Tuning a nanobody against a ParE-like toxin

The starting design is a 125-residue nanobody that rests its CDR2 loop against the helices of its target and runs its CDR3 loop past the target's N-terminal strand. That target is a ParE-like toxin domain protein from a bacterial type II toxin-antitoxin system. Every structure and outcome here is computed by a prediction model, not measured.

Target sequence: MRLLETAKFQRLRKRLKDRQEHDALKEAVLRILEDPSAGKKLKGEFKDLLSYRFQVRGRARRLIYKRDGDTITLLSFGPRQGVYK

Starting nanobody: QVQLQESGGGLVQAGGSLRLSCAASGRTFSLNAMGWFRKAPGKEREFVAAIFLSLDIAYYADSVKGRFAFSRDNAKNTVYLQMNSLKPEDTAVYYCVAIGPSSTSVNRASGVNYWGQGTQVTVSS

Backbone model:
Amino acid sequence: MRLLETAKFQRLRKRLKDRQEHDALKEAVLRILEDPSAGKKLKGEFKDLLSYRFQVRGRARRLIYKRDGDTITLLSFGPRQGVYK
Amino acid sequence: QVQLQESGGGLVQAGGSLRLSCAASGRTFSLNAMGWFRKAPGKEREFVAAIFLSLDIAYYADSVKGRFAFSRDNAKNTVYLQMNSLKPEDTAVYYCVAIGPSSTSVNRASGVNYWGQGTQVTVSS
């Protein structure tokens, strides 16, 4: 199992100031490490990507990742709008 | 450029507990992960647990999940492996490991950049 972060993901993670946002993100990452197929496969131009839903204080968030063999690459996270950019 | 020093191994009866420690020194801020591997007689080195340092997330091999707990003390550059409910099959030399920024794997020995010298854990029945 390999866990990689894109530069975009690192920037988004480092800008988080809220502990509940950090803890929810960590839990989401742990869930996909335990079950890499937990995300929903995306369609169209993002067909090689998966989206894992999680919540922070009842607000929906997405964790966008890809799986390539035993490698998980974290690409983006946040509210559904704009998360694929 | 990273040195790893393990401690905490020993002899314990089945069902018992041990806590392994690994102190890291040198250029530790460049590390991507730290972890533990083990080698039992007649077996290849086996992944036990790792922590992804950027997210502070511990990941475990299935065989130890729920029994072992990985933790970190950032102030001392030290990681710990709390081993509970030990079984005779946990008998092995336990190696602290560190993975650099360009490594591609935490659960394969070939992805490890730095190895400790190992500490013996023996679990008697």
């Amino acid at each position: 199992m390999r866990l990689l972060e894109t530069a975009k993901f690192q920037r988004l993670r480092k800008r988080l100031k809220d502990r509940q946002e950090h803890d929810a993100l960590k839990e989401a990452v742990l869930r996909i490490l335990e079950d890499p197929s937990a995300g929903k496969k995306l369609k169209g131009e993002f067909k090689d990507l998966l989206s894992y839903r999680f919540q922070v204080r009842g607000r929906a968030r997405r964790l966008i990742y890809k799986r390539d063999g035993d490698t998980i690459t974290l690409l983006s996270f946040g509210p559904r709008q704009g998360v694929y950019k | 450029q990273v040195q790893l020093q393990e401690s905490g191994g020993g002899l314990v009866q089945a069902g018992g507990s041990l806590r392994l420690s690994c102190a890291a020194s040198g250029r530790t801020f460049s590390l991507n992960a730290m972890g533990w591997f083990r080698k039992a007689p007649g077996k290849e080195r086996e992944f036990v647990a790792a922590i992804f340092l950027s997210l502070d997330i511990a990941y475990y091999a299935d065989s130890v999940k729920g029994r072992f707990a990985f933790s970190r003390d950032n102030a001392k550059n030290t990681v710990y492996l709390q081993m509970n409910s030990l079984k005779p099959e946990d008998t092995a030399v336990y190696y602290c490991v560190a993975i650099g920024p360009s490594s591609t794997s935490v659960n394969r020995a070939s992805g490890v950049n730095y190895w400790g010298q190992g500490t013996q854990v023996t679990v008697s029945s």

Residues are numbered sequentially along each chain, without an antibody numbering scheme. In CDR2, F52 lies against the target's L3 and L33, and S54 hydrogen bonds to its E5 and R13. The nanobody's L55 and I57 cover the target's helical residues R13, K26, V29 and L30, while Y59 touches target M1. In CDR3, V106 and N107 hydrogen bond to the backbone of that same M1, and R108 forms a salt bridge with target D70.

Each step makes mutations in the nanobody and is compared with the template, meaning the best design so far.

The first step, T104K in CDR3, gives a predicted loss. The threonine only grazes target R2, and with lysine the model cannot place the nanobody reliably. A positive charge beside an arginine could be unwelcome, but so faint a contact explains little. The template stays.

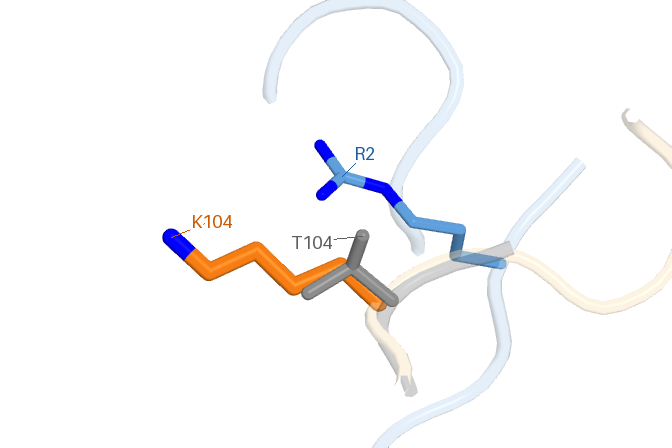
T104K laid onto the earlier design's pose near target R2, with the old side chain gray, the new one orange and target residues blue. These views use one predicted model apiece and draw its polar contacts as dashes; a bond that most other predictions lack is treated as absent in the text.

L55I in CDR2 leaves the prediction essentially unchanged. Isoleucine is the same size as leucine and touches the same target residues, R13 and V29. The pose shifts and the nanobody's K65 picks up a salt bridge with target E34, with no net benefit, so the mutation is not kept.

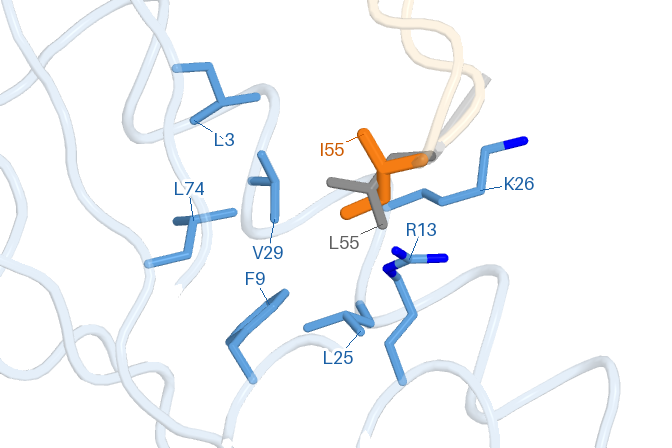
L55I among target residues including F9, R13 and V29.

Next comes L55I+I57V, a predicted gain. The pose shifts, and I55 now reaches target F9 as well as R13 and V29. V57, one carbon smaller than the isoleucine it replaces, still covers target K26, V29 and L30. Since L55I alone was neutral, the gain comes from I57V or from the pairing; perhaps the smaller neighbor lets I55 settle further in. Both mutations enter the template.

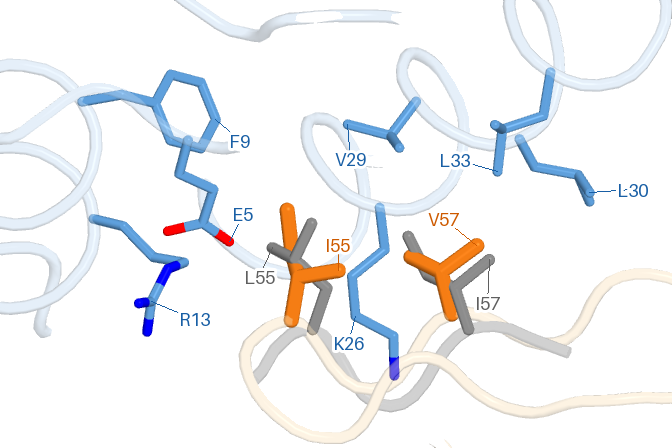
L55I+I57V with target F9, R13, K26, V29 and L30.

On this new template, T104K makes no real difference to the prediction. The lysine brushes target M1 and R2 without forming anything substantial, and it is left out. Its earlier cost has vanished, a reminder that a mutation's effect can depend on the rest of the design.

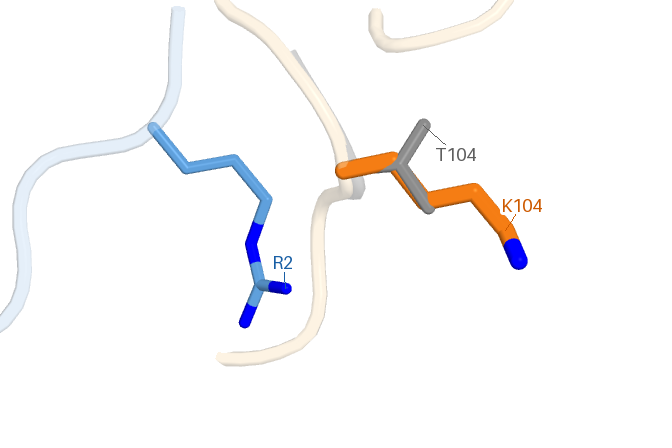
T104K beside target R2.

N32Y, in CDR1, brings a predicted gain. The asparagine had no consistent contact with the target, whereas the tyrosine lies against target L3 and hydrogen bonds to its backbone. An exposed strand offers both polar backbone groups and greasy side chains, and tyrosine's length, ring and hydroxyl plausibly let it use both. Y32 is carried forward.

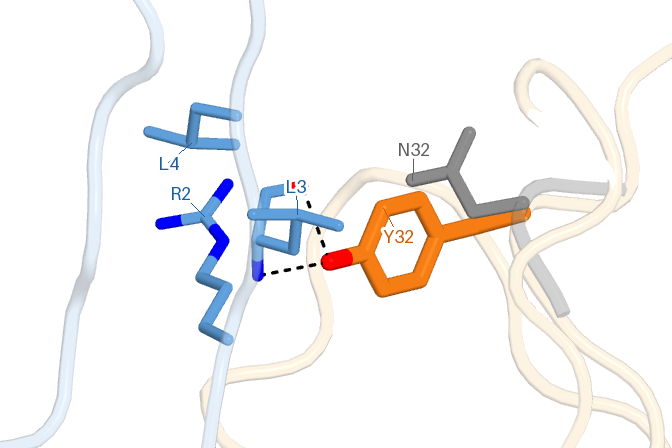
N32Y next to target R2, L3 and L4.

With V106M in CDR3, the result is a predicted loss. The backbone hydrogen bond to target M1 survives, but the side-chain contact that valine made with M1 goes. Elsewhere, the nanobody's Y59 loses touch with target L33, while S54 adds a hydrogen bond to target R13. A compact valine may fit this spot better than a longer side chain, and it stays.

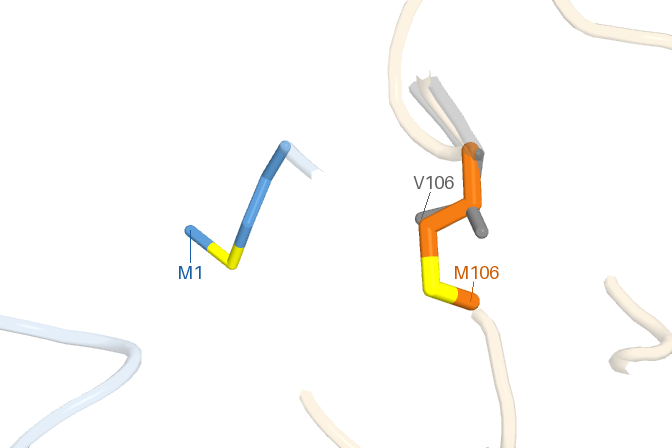
V106M beside target M1.

Y59R+R108P produces a large predicted loss. In the template, Y59 of CDR2 lies against target M1 and L33, and R108 of CDR3 pairs with target D70. The variant has no dependable pose. It puts a charge on a hydrophobic patch, removes the salt-bridging arginine and constrains the loop with proline, so the blame cannot be assigned to one mutation. Neither is kept.

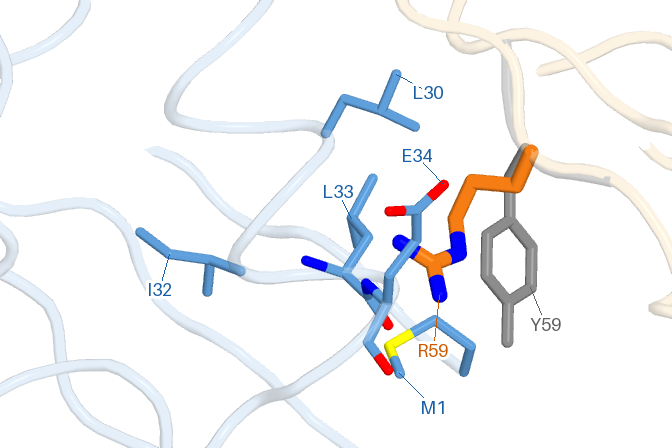
Y59R laid onto the earlier design's pose, near target M1, L33 and E34.

For F52I+V106I, the model returns a large predicted loss. F52 spans target L3 on the strand and L33 on a helix, but I52 reaches only L3. I106 retains both of valine's interactions with target M1. The contacts point toward the missing ring, although this pair cannot separate the two effects. The template is unchanged.

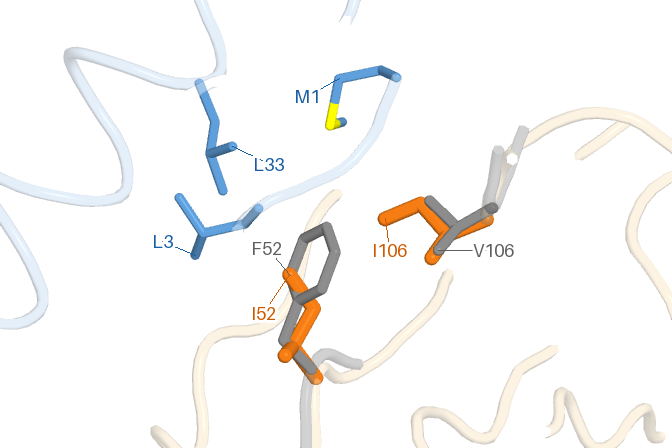
F52I+V106I with target M1, L3 and L33.

V57D leads to a large predicted loss. Valine sat against target K26, V29 and L30. With aspartate the nanobody adopts a different pose, in which D57 forms a salt bridge with target R31 and a hydrogen bond with target Y52. The likely reason is that the original, mostly nonpolar patch is a poor place to bury a charge. New polar contacts do not make up for leaving it, and V57 remains.

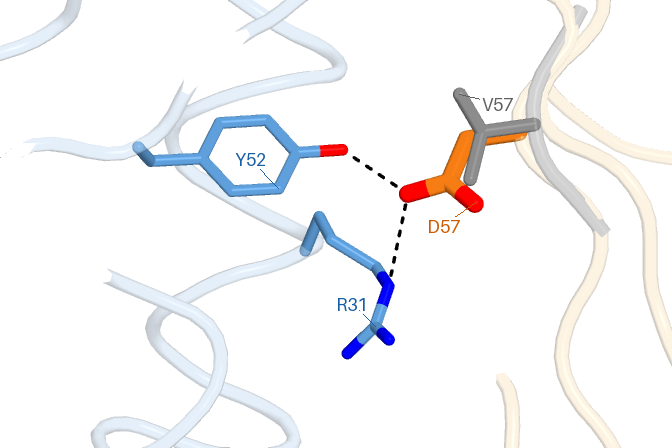
V57D with target R31 and Y52, the old binder laid onto the new pose.

The step I55F+S105A comes out as a large predicted loss. F55 touches more of the target than I55 did, adding E5, L25 and L74 to F9, R13 and V29, and V57 gains target L33. However, A105 in CDR3 loses the serine's hydrogen bond to the backbone of target M1. The nanobody's D56 also loses its salt bridge with target K26, and Y59 comes off target L33. The bulky ring may displace CDR2, the missing hydroxyl may loosen CDR3, or both. Neither mutation is adopted.

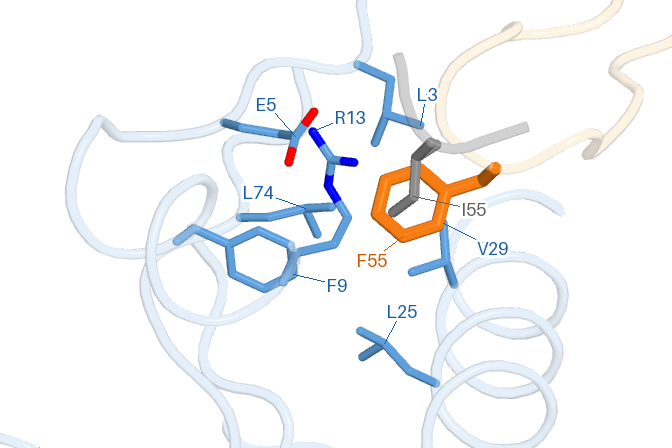
I55F surrounded by target E5, F9, R13, L25, V29 and L74.

S54N is neutral in the prediction. The asparagine keeps the backbone hydrogen bond to target R13 but gives up the serine's bond to target E5, and V106 loses its side-chain contact with target M1. This suggests that the bond to E5 contributes little. The template keeps serine.

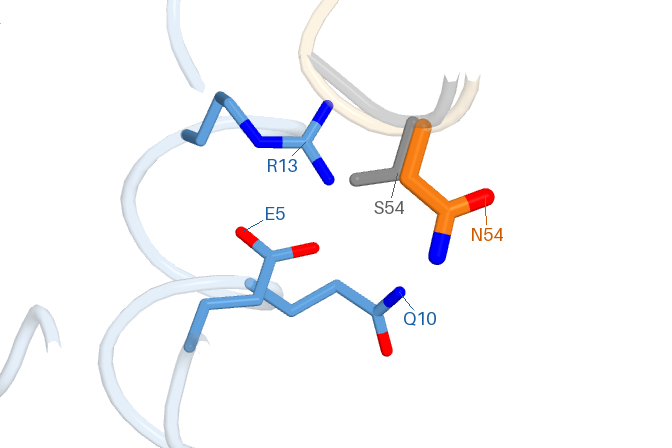
S54N near target E5, Q10 and R13.

A large predicted loss follows Y59K. Lysine still reaches target M1 but no longer L33, and V106 again loses its side-chain contact with M1. Both positively charged replacements at 59 have now appeared in poorly ranked designs, and this one stands alone. A broad, uncharged ring seems better suited to these hydrophobic neighbors, so Y59 stays.

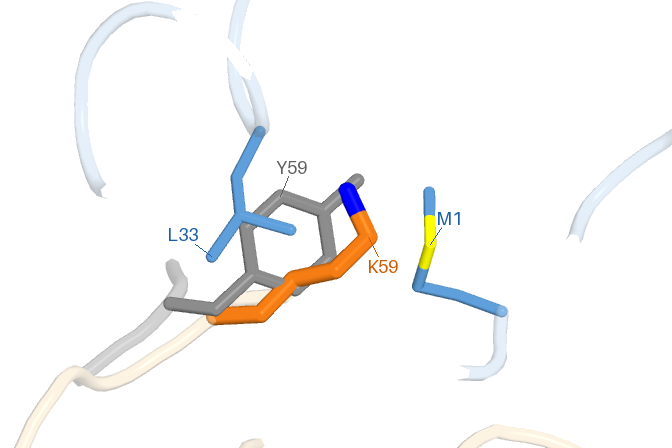
Y59K with target M1 and L33.

S54Y yields a predicted gain. Like asparagine, tyrosine drops the hydrogen bond to target E5 and keeps the backbone bond to R13. Unlike asparagine, it also lies against target L3, E5 and R13 and hydrogen bonds to the L3 backbone. The nanobody's D56 and N107 gain close contacts with target K26 and M1, respectively. The ring appears to fill space that the smaller side chains left empty, and Y54 joins the template.

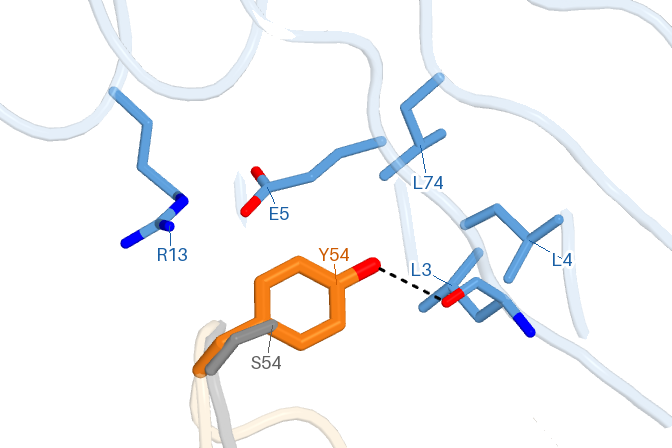
S54Y among target L3, E5, R13 and L74.

I55S registers as a large predicted loss. Isoleucine nestled against target F9, R13 and V29, and with serine the model finds no pose it trusts. A small polar side chain probably leaves this hydrophobic hollow unfilled, where leucine and isoleucine both fit. I55 is retained.

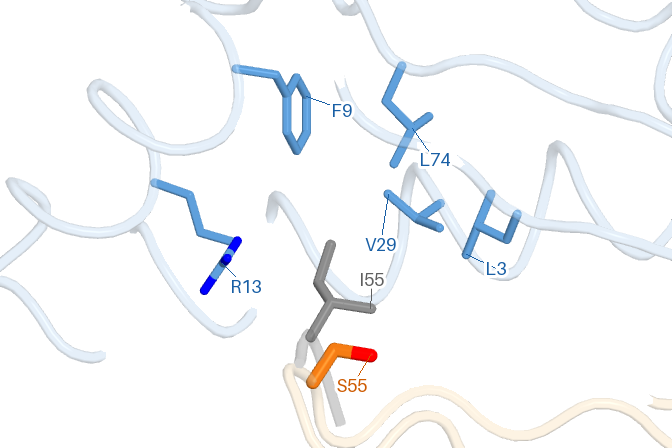
I55S laid onto the earlier design's pose, near target F9, R13 and V29.

F52L results in a large predicted loss. Without the phenylalanine linking target L3 and L33, the placement of the nanobody becomes uncertain. Leucine is hydrophobic too, so the ring's reach and flat shape probably matter, which agrees with I52 falling short of L33 earlier. F52 stays.

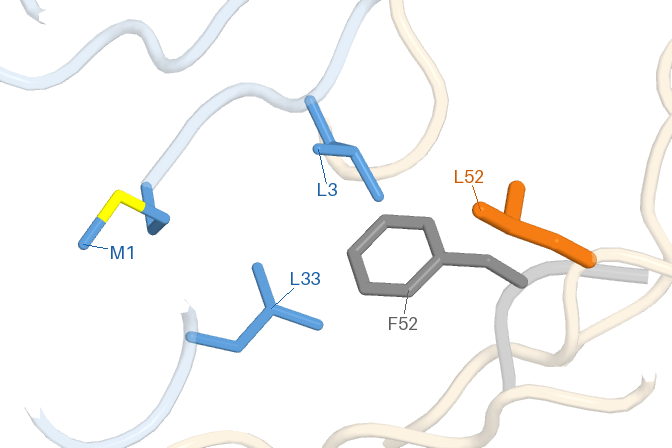
F52L with target M1, L3 and L33.

Changing CDR3 with V106L gives a large predicted loss. Valine's backbone hydrogen bonds to that of target M1, while the leucine variant has no reliable pose. Leucine has a backbone equally capable of that bond, so the contacts alone do not explain the result. With methionine also a loss and isoleucine part of a losing pair, there may be little room for anything larger. The template keeps V106.

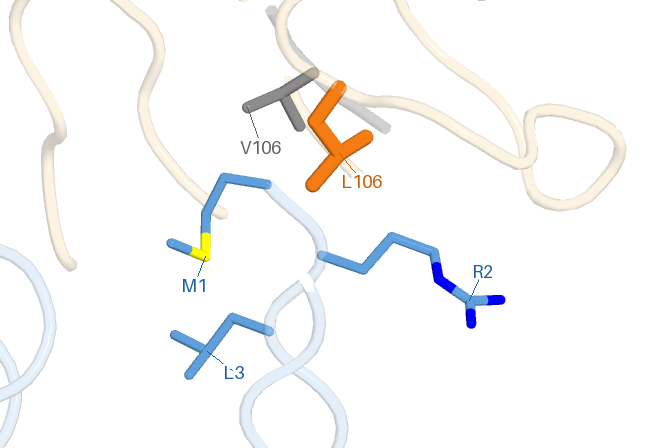
V106L laid onto the earlier design's pose, near target M1, R2 and L3.

The best design overall carries N32Y+S54Y+L55I+I57V. It is a large predicted gain over the start, and its interface is modelled with confidence.

Final nanobody: QVQLQESGGGLVQAGGSLRLSCAASGRTFSLYAMGWFRKAPGKEREFVAAIFLYIDVAYYADSVKGRFAFSRDNAKNTVYLQMNSLKPEDTAVYYCVAIGPSSTSVNRASGVNYWGQGTQVTVSS

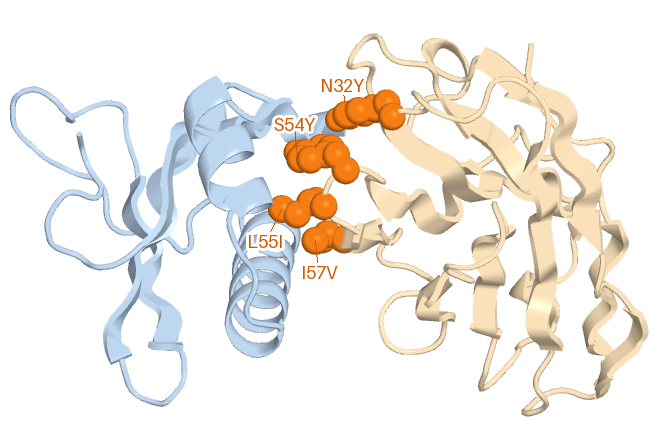
The whole final complex, with the target pale blue, the nanobody pale orange and the side chains that differ from the start as orange spheres.

The predictions favor a binder that holds the target's N-terminal strand and neighboring helices together, mainly through CDR2. Aromatic rings carry the strand side: F52 spans target L3 and L33, Y59 covers target M1, and tyrosines at 32 and 54 hydrogen bond to the backbone of target L3. On the helices, the predictions favor modest branched hydrophobic residues, with I55 against target F9, R13 and V29, and V57 against target K26, V29 and L30. Beside them, D56 pairs with target K26. In CDR3, S105, V106 and N107 all hydrogen bond to the backbone of target M1, with valine the preferred side chain at 106.

The changes to avoid, by the same predictions, are a charge at 57 or 59, a small polar residue at 55, an aliphatic replacement for the ring at 52 and a longer side chain at 106. Phenylalanine at 55, alanine at 105 and proline at 108 appeared only in losing pairs, so each is suspect but untested alone.